# Reading a Greasy Groove with Charged Edges: A Minibinder on PDS5 Homolog A

## The site and the starting design

A nonpolar surface bordered by charge poses a familiar problem: a binder must bury enough greasy area to hold on, yet satisfy the polar groups around it. The target here is sister chromatid cohesion protein PDS5 homolog A from Mesangiospermae, a relative of the proteins that regulate cohesin; the sequence shown may be a single domain. The binder is a 91-residue minibinder. All structures and outcomes below are computed, not measured: each verdict on binding rests on how the interface of a predicted structure scores.

Target sequence: MAQNLEQQLKEVGSKLETPHSSKDALVKLLKQAASCLSELDQSPPASTLESMQPFLNAIVKPELLKHQDRDVKLLVATCICEITRITAPEAPYSDEVLKDIFHLDCGHF

Starting binder sequence: SEELEILIEIIALAVAERKLRKLLKSGMSSEEVIRELARIFPDNPAVRSIVRKLARRAKKDEGRESVPPEIIREIIEQLKDKEKLLRRFLQ

The predicted pose of the binder on its target:
Amino acid sequence: MAQNLEQQLKEVGSKLETPHSSKDALVKLLKQAASCLSELDQSPPASTLESMQPFLNAIVKPELLKHQDRDVKLLVATCICEITRITAPEAPYSDEVLKDIFHLDCGHF
Amino acid sequence: SEELEILIEIIALAVAERKLRKLLKSGMSSEEVIRELARIFPDNPAVRSIVRKLARRAKKDEGRESVPPEIIREIIEQLKDKEKLLRRFLQ
């Protein structure tokens, strides 16, 4: 169960690190990631968090955080929200990355 | 979008709660706590509300510095409410 979710998130993380040919492909990957994350309980084992690190790093890259598409913005925020839940009681990211996350909404006006 | 705003609020509240708990264990002053939250969440309305409540409690408690448990409980309750609201939007 958790091992299957870890494998799916590893695959999504790897695909997120490569250039995408279409918005629809990116949206599909992000929906898959959000679904996998929603199945994870709070405070998973440290080994699970370590295996997820490539995905955790990929989802907050500037290309995704600053993406102009509304659906992509929402899905990225959804993934980060689930990551924040999962990593309790620790903060999920450095303060500098957190500042970038909180400016997702500011770029839309 | 309303959903994006709710998501950002949830993330900010969750991180604020964790920083408040860490600061409680470290003995950091209320002023230092307020400064840290403002540094990370400069324009977040939900966090600004928490900061204002901390400032009022600091005055009432004559500068004693611990984060009141009532504030942390309120954050957790707000998180639960916002998560329920978000699930309705994602149906």

The target's nonpolar surface includes L74, A77, C81, L98, I101 and F102. Around it lie the acids D95, E96 and D105, the base K99, and a loop containing P89, E90 and A91. The binder's helix 1 supplies most of the modelled contacts, with helix 2 and the loop after it covering the D95–F102 side. The starting design is the first baseline.

## Helix 1 at T78, helix 2 at D95

If L7->R is made, binding to the target is predicted to be much better. Binder residue 7 sits on helix 1, where leucine lies against the target's A77, T78 and C81. Arginine keeps all three contacts and adds an H-bond to T78. A likely reason is that its long side chain offers both nonpolar length and a polar end. This mutant becomes the baseline.

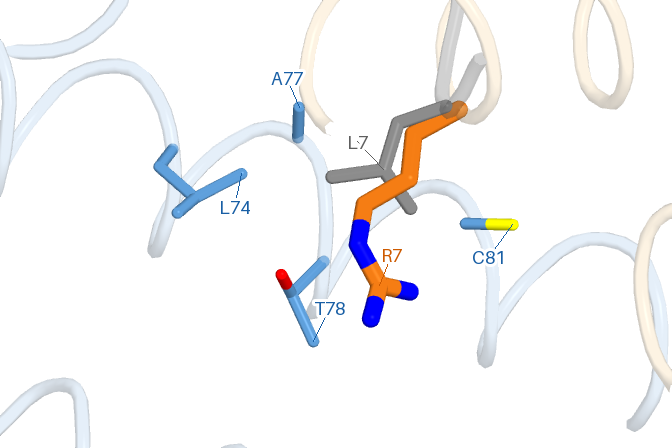
Close-up of L7->R, with the old side chain in gray, the new one in orange and the target's L74, A77, T78 and C81 in blue. The close-ups each come from a single predicted structure, whose polar contacts are dashed; the discussion ignores those that don't recur across predictions.

Following R39->F, the modelled binder–target complex shows essentially unchanged binding. On the binder's helix 2, R39 forms salt bridges with the target's D95 and E96; phenylalanine gives these up and rests against K99 instead. Perhaps the new contact roughly offsets the lost charge pairing. The baseline stays as it was.

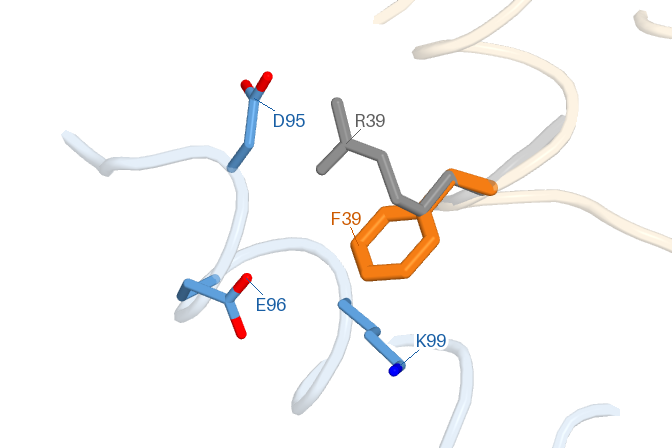
Close-up of R39->F beside the target's D95, E96 and K99.

## Helix 1 from D105 to the E90 loop

What E5->L does, basically, is leave predicted binding about as it was. The binder's E5, near the start of helix 1, has no steady contact with the target, while leucine reaches D105. A nonpolar side chain gains little from an acidic neighbor, which may be why the new contact brings no clear benefit. The baseline is kept.

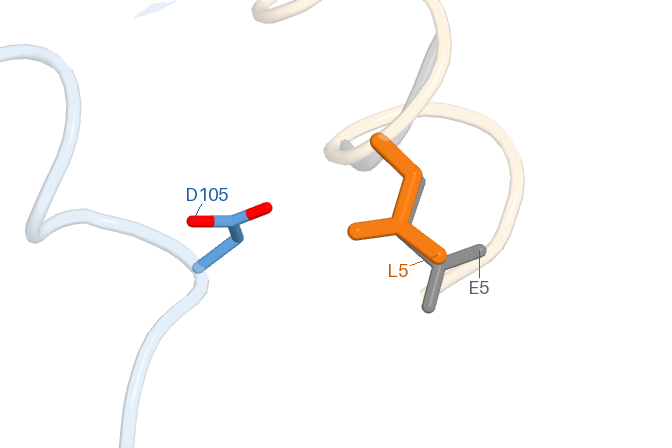
Close-up of E5->L near the target's D105.

The predicted effect of A14->V on target engagement is slight at most: comparable to the baseline. Residue 14 of the binder's helix 1 touches the target's T84 with either side chain. Both are small and nonpolar, so a similar result is plausible. The mutation is not carried forward.

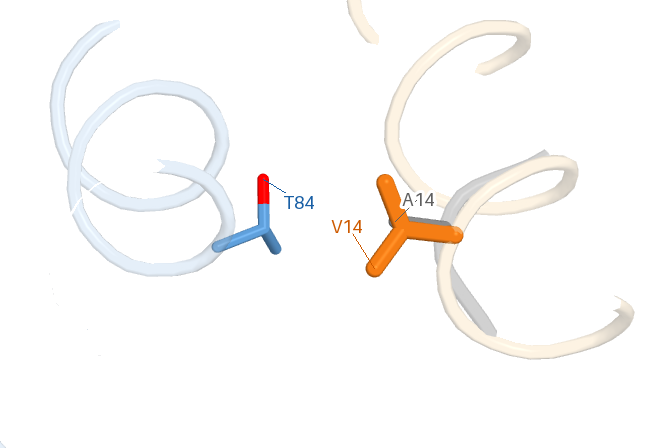
Close-up of A14->V at the target's T84.

The combination V15->L, A16->L, R18->A and N44->H is likely, relative to the baseline, to be beneficial for binding the target, by prediction. On helix 1, V15 meets only the target's L98, whereas L15 also reaches T84, I101 and F102. L16 adds a light touch on F102, and H44, in the loop after helix 2, lies against the same residue. R18 had H-bonded to the backbone of T84, P89 and E90; A18 keeps only contacts with E90 and A91. The pose also shifts. Greater nonpolar burial may outweigh the lost H-bonds, but the four mutations cannot be ranked individually. Together they form the new baseline.

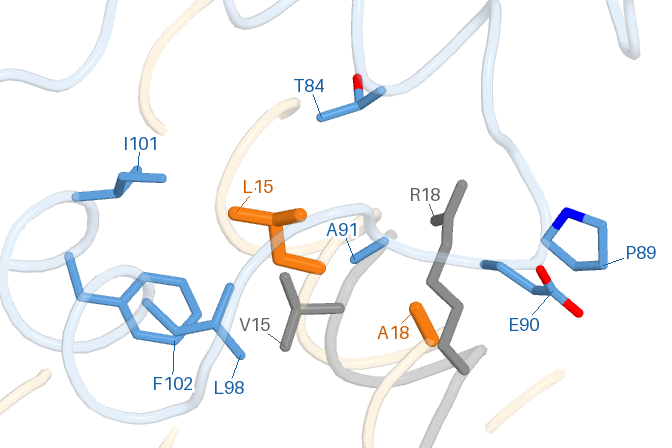
Close-up of V15->L and R18->A, with the target's T84, P89, E90, A91, L98, I101 and F102.

## The C81 seam and the L98–F102 patch

If L4->I, I10->L, R39->K and R87->N are made together, binding to the target is predicted to be much poorer. On helix 1, I4 keeps the target's L74 but loses K73, while L10 still meets C81. On helix 2, K39 makes only a marginal contact with K99. On helix 4, R87 had H-bonded to T84 and to the backbone of C81; N87 makes no steady contact. Losing those polar links may contribute, though the combination hides each mutation's share. The baseline stands.

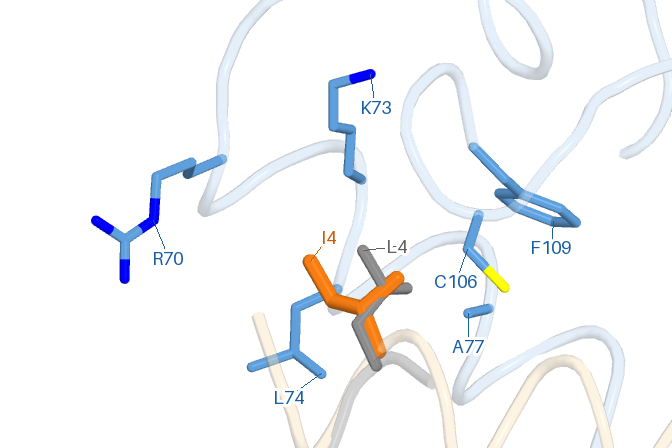
Close-up of L4->I, with the target's R70, K73, L74, A77, C106 and F109.

Following E3->I, R7->L, A14->S and L15->V, the modelled complex shows impaired binding. All four lie on the binder's helix 1. I3 still touches the target's L74 and S14 still touches T84. L7 retains A77, T78 and C81 but loses the H-bond to T78, and the shorter V15 drops T84 and I101. Less polar pairing and less nonpolar contact could both matter; the mutant does not separate them. The baseline is retained.

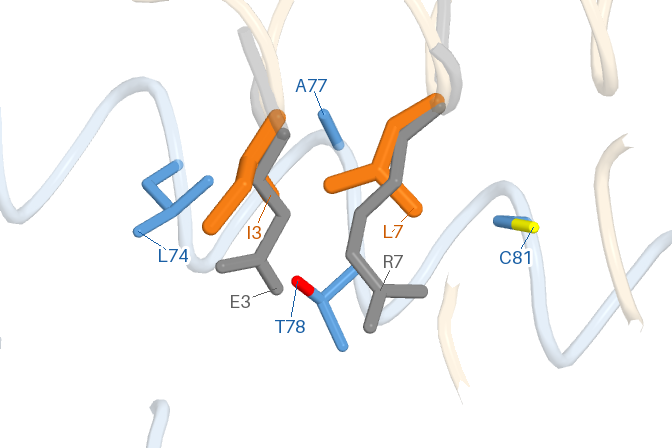
Close-up of E3->I and R7->L, with the target's L74, A77, T78 and C81.

What S1->T, L15->I, I40->D and F41->Y do together, basically, is reduce predicted binding. At the binder's first residue, T1 grazes the target's R70 just as S1 did. I15 loses T84 but keeps L98, I101 and F102. On helix 2, D40 swaps contact with D95 for a salt bridge to K99; in the next loop, Y41 keeps K99 and F102 but loses L98. Placing an acid where a nonpolar side chain had been is a plausible cost, though not an isolated one. The baseline does not change.

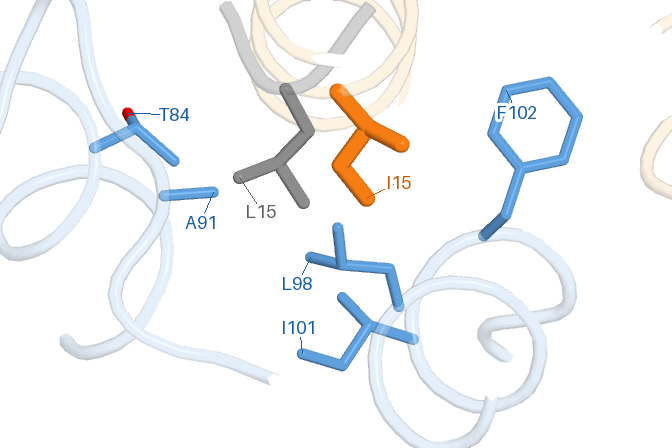
Close-up of L15->I, with the target's T84, A91, L98, I101 and F102.

## Along helix 1, from T84 to D95

The predicted effect of A14->N on target engagement is a reduction relative to the baseline. Binder residue 14 still touches the target's T84, and R39 even regains a salt bridge with D95. Asparagine's polar amide gains no H-bond in the model, so the cost of burying it may go unpaid. The baseline remains in place.

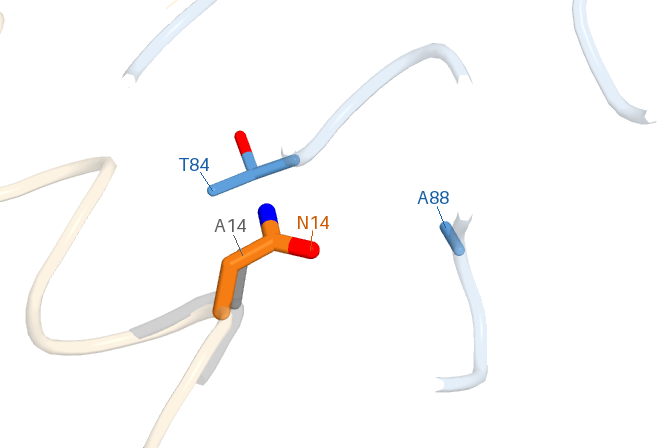
Close-up of A14->N, with the target's T84 and A88.

The pair L4->A and I10->H is likely, relative to the baseline, to be strongly detrimental to binding the target, by prediction. On the binder's helix 1, the small A4 loses K73 and only grazes the target's L74, while H10 still meets C81. Less nonpolar burial at position 4 and a more polar ring at position 10 are both reasonable suspects. R87's H-bonds to T84 and the backbone of C81 also vanish. The pair is set aside.

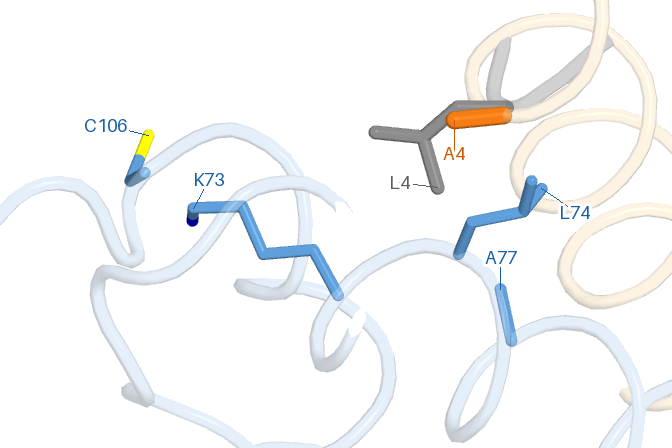
Close-up of L4->A, with the target's K73, L74, A77 and C106.

If E5->D and L16->I are made, predicted binding to the target is likely to be comparable. On the binder's helix 1, residue 5 makes no steady contact before or after, and residue 16 only brushes the target's F102 either way. Both swaps preserve chemical character, which fits the small effect. The baseline carries on.

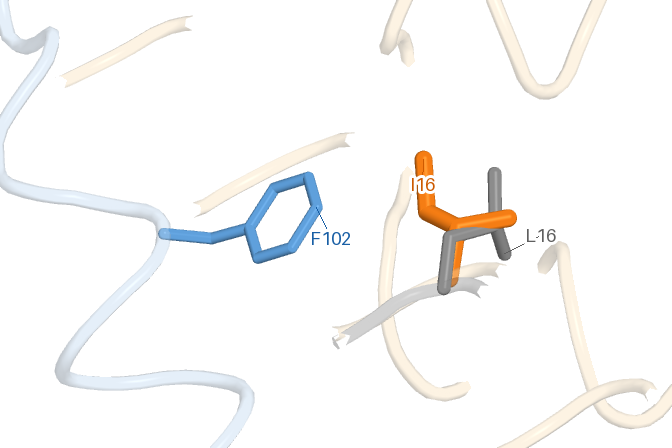
Close-up of L16->I near the target's F102.

Following I10->Y and K19->P, the modelled complex shows severely impaired binding. Both positions are on the binder's helix 1. Y10 keeps the target's C81 and adds R85, but P19 loses K19's salt bridge with D95, and the pose shifts. Proline is also poorly suited to the middle of a helix, a likely contributor, although the larger ring at position 10 may share the blame. The baseline is unchanged.

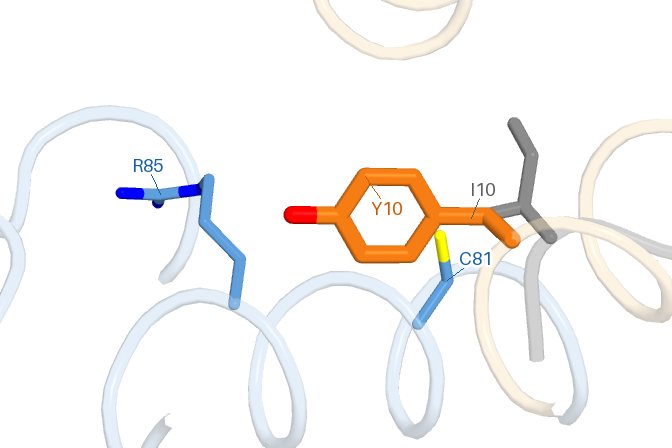
Close-up of I10->Y, with the target's C81 and R85.

What L15->R and F41->L do together, basically, is sharply reduce predicted binding. On helix 1, R15 gains a salt bridge with the target's D95 and keeps L98 and F102, but loses T84 and I101. In the loop after helix 2, L41 gives up all of F41's contacts with L98, K99 and F102. The new charge pair apparently does not repay the lost nonpolar contact, whichever mutation costs more. The baseline is preserved.

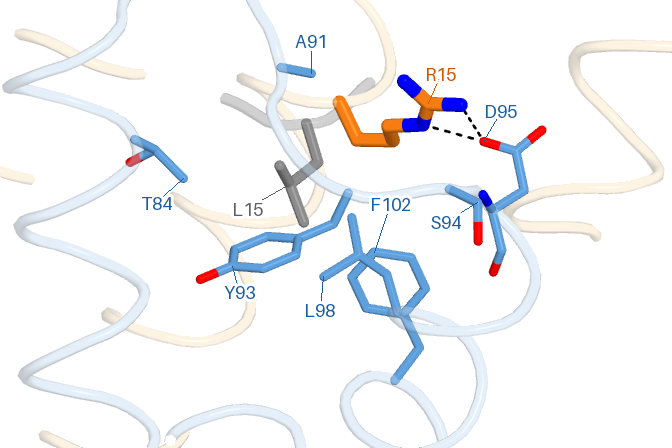
Close-up of L15->R, with the target's T84, A91, Y93, S94, D95, L98 and F102.

## The D105 end and helix 4

The predicted effect of I8->M on target engagement is comparable to the baseline. On the binder's helix 1, I8 lies against the target's L104, whereas M8 meets D105 and F109. One nonpolar side chain replaces another, so an even trade is plausible. The mutation is not adopted.

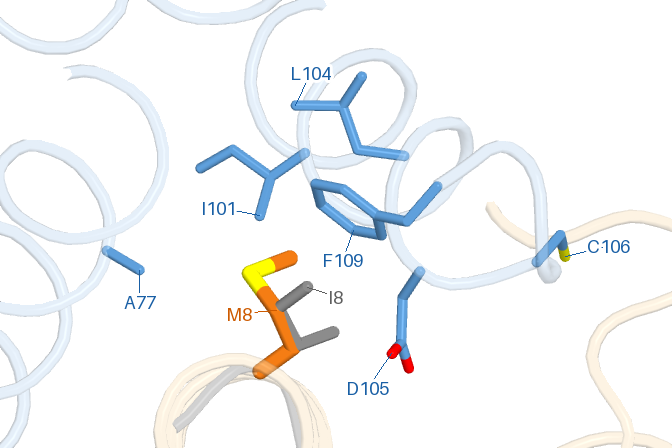
Close-up of I8->M, with the target's A77, I101, L104, D105, C106 and F109.

K80->E is likely, relative to the baseline, to be neutral for binding the target, by prediction. Position 80, on the binder's helix 4, has no steady target contact with either residue. Even a reversal of charge probably matters little at that remove. The baseline holds.

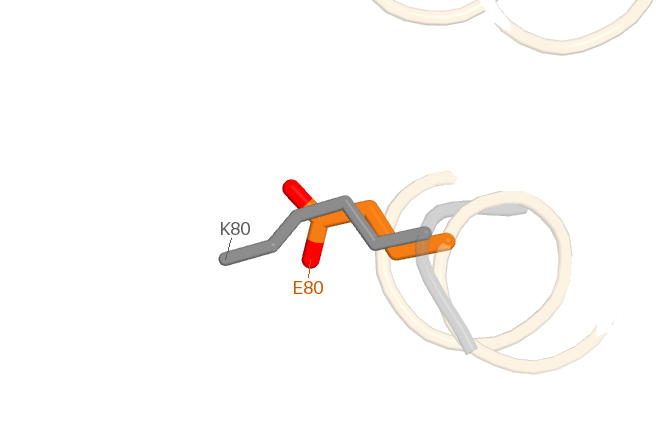
Close-up of K80->E, with no target residue close enough to be drawn.

If E9->D and A12->Y are made, binding to the target is predicted to be better. On the binder's helix 1, residue 9 has no steady contact in either form. A12 touches the target's F102; Y12 keeps that contact and adds an H-bond to F102's backbone. An aromatic ring with a polar hydroxyl suits such a mixed spot, so Y12 is the likelier contributor, though the pair was not separated. This mutant becomes the baseline.

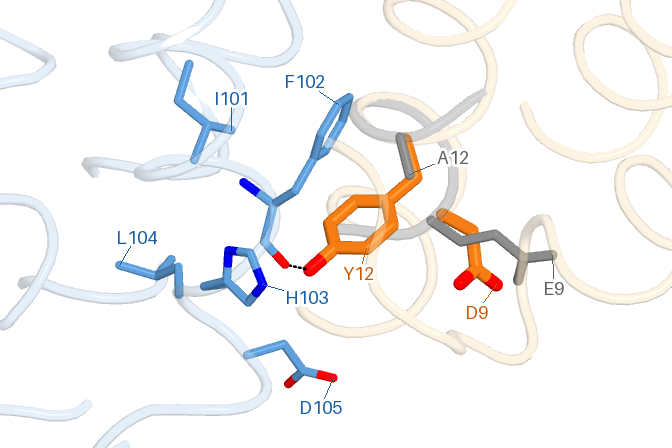
Close-up of E9->D and A12->Y, with the target's I101, F102, H103, L104 and D105.

## The complete design

The last baseline is the best design overall. It combines L7->R, E9->D, A12->Y, V15->L, A16->L, R18->A and N44->H, and is predicted, with a confident interface, to bind far better than the starting design.

Final binder sequence: SEELEIRIDIIYLALLEAKLRKLLKSGMSSEEVIRELARIFPDHPAVRSIVRKLARRAKKDEGRESVPPEIIREIIEQLKDKEKLLRRFLQ

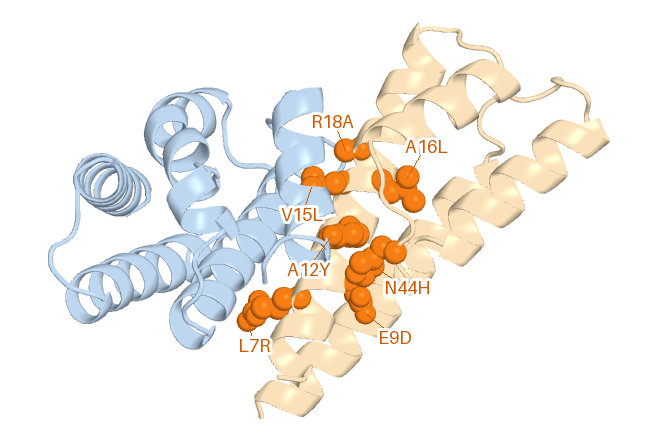
The whole final complex, with the target in pale blue, the binder in pale orange and the side chains that differ from the start as orange spheres.

## What this target asks of a binder

The predictions favor a helix 1 that is nonpolar at its center and selectively polar at its edges. Position 7 has the clearest support: arginine alone brings a large predicted gain over leucine, keeping nonpolar contact while H-bonding to the target's T78. Position 14, facing T84, favors a small nonpolar residue; alanine and valine are comparable, while asparagine alone is poorer.

Other lessons are more tentative because mutations came together. Leucine at 15 suits the patch formed by T84, L98, I101 and F102; valine, isoleucine and arginine there all appear in poorer mutants. Isoleucine at 10, against C81, is best kept, as leucine, histidine and tyrosine each accompany large predicted losses. Leucine at 4, a nonpolar residue at 40 and phenylalanine at 41 also look prudent. Tyrosine at 12 appears well matched to F102, and alanine at 18 is acceptable in its tested setting.

Charge needs restraint. Lysine at 19 can pair with D95, and proline there is best avoided. Yet R39's salt bridge with D95 is a weak guide: replacing R39 with phenylalanine is neutral, and the bridge also appears in mutants predicted to be poorer. Positions 5, 8 and 80 tolerate the single changes tried, so they offer room for other design needs rather than an obvious route to stronger predicted binding.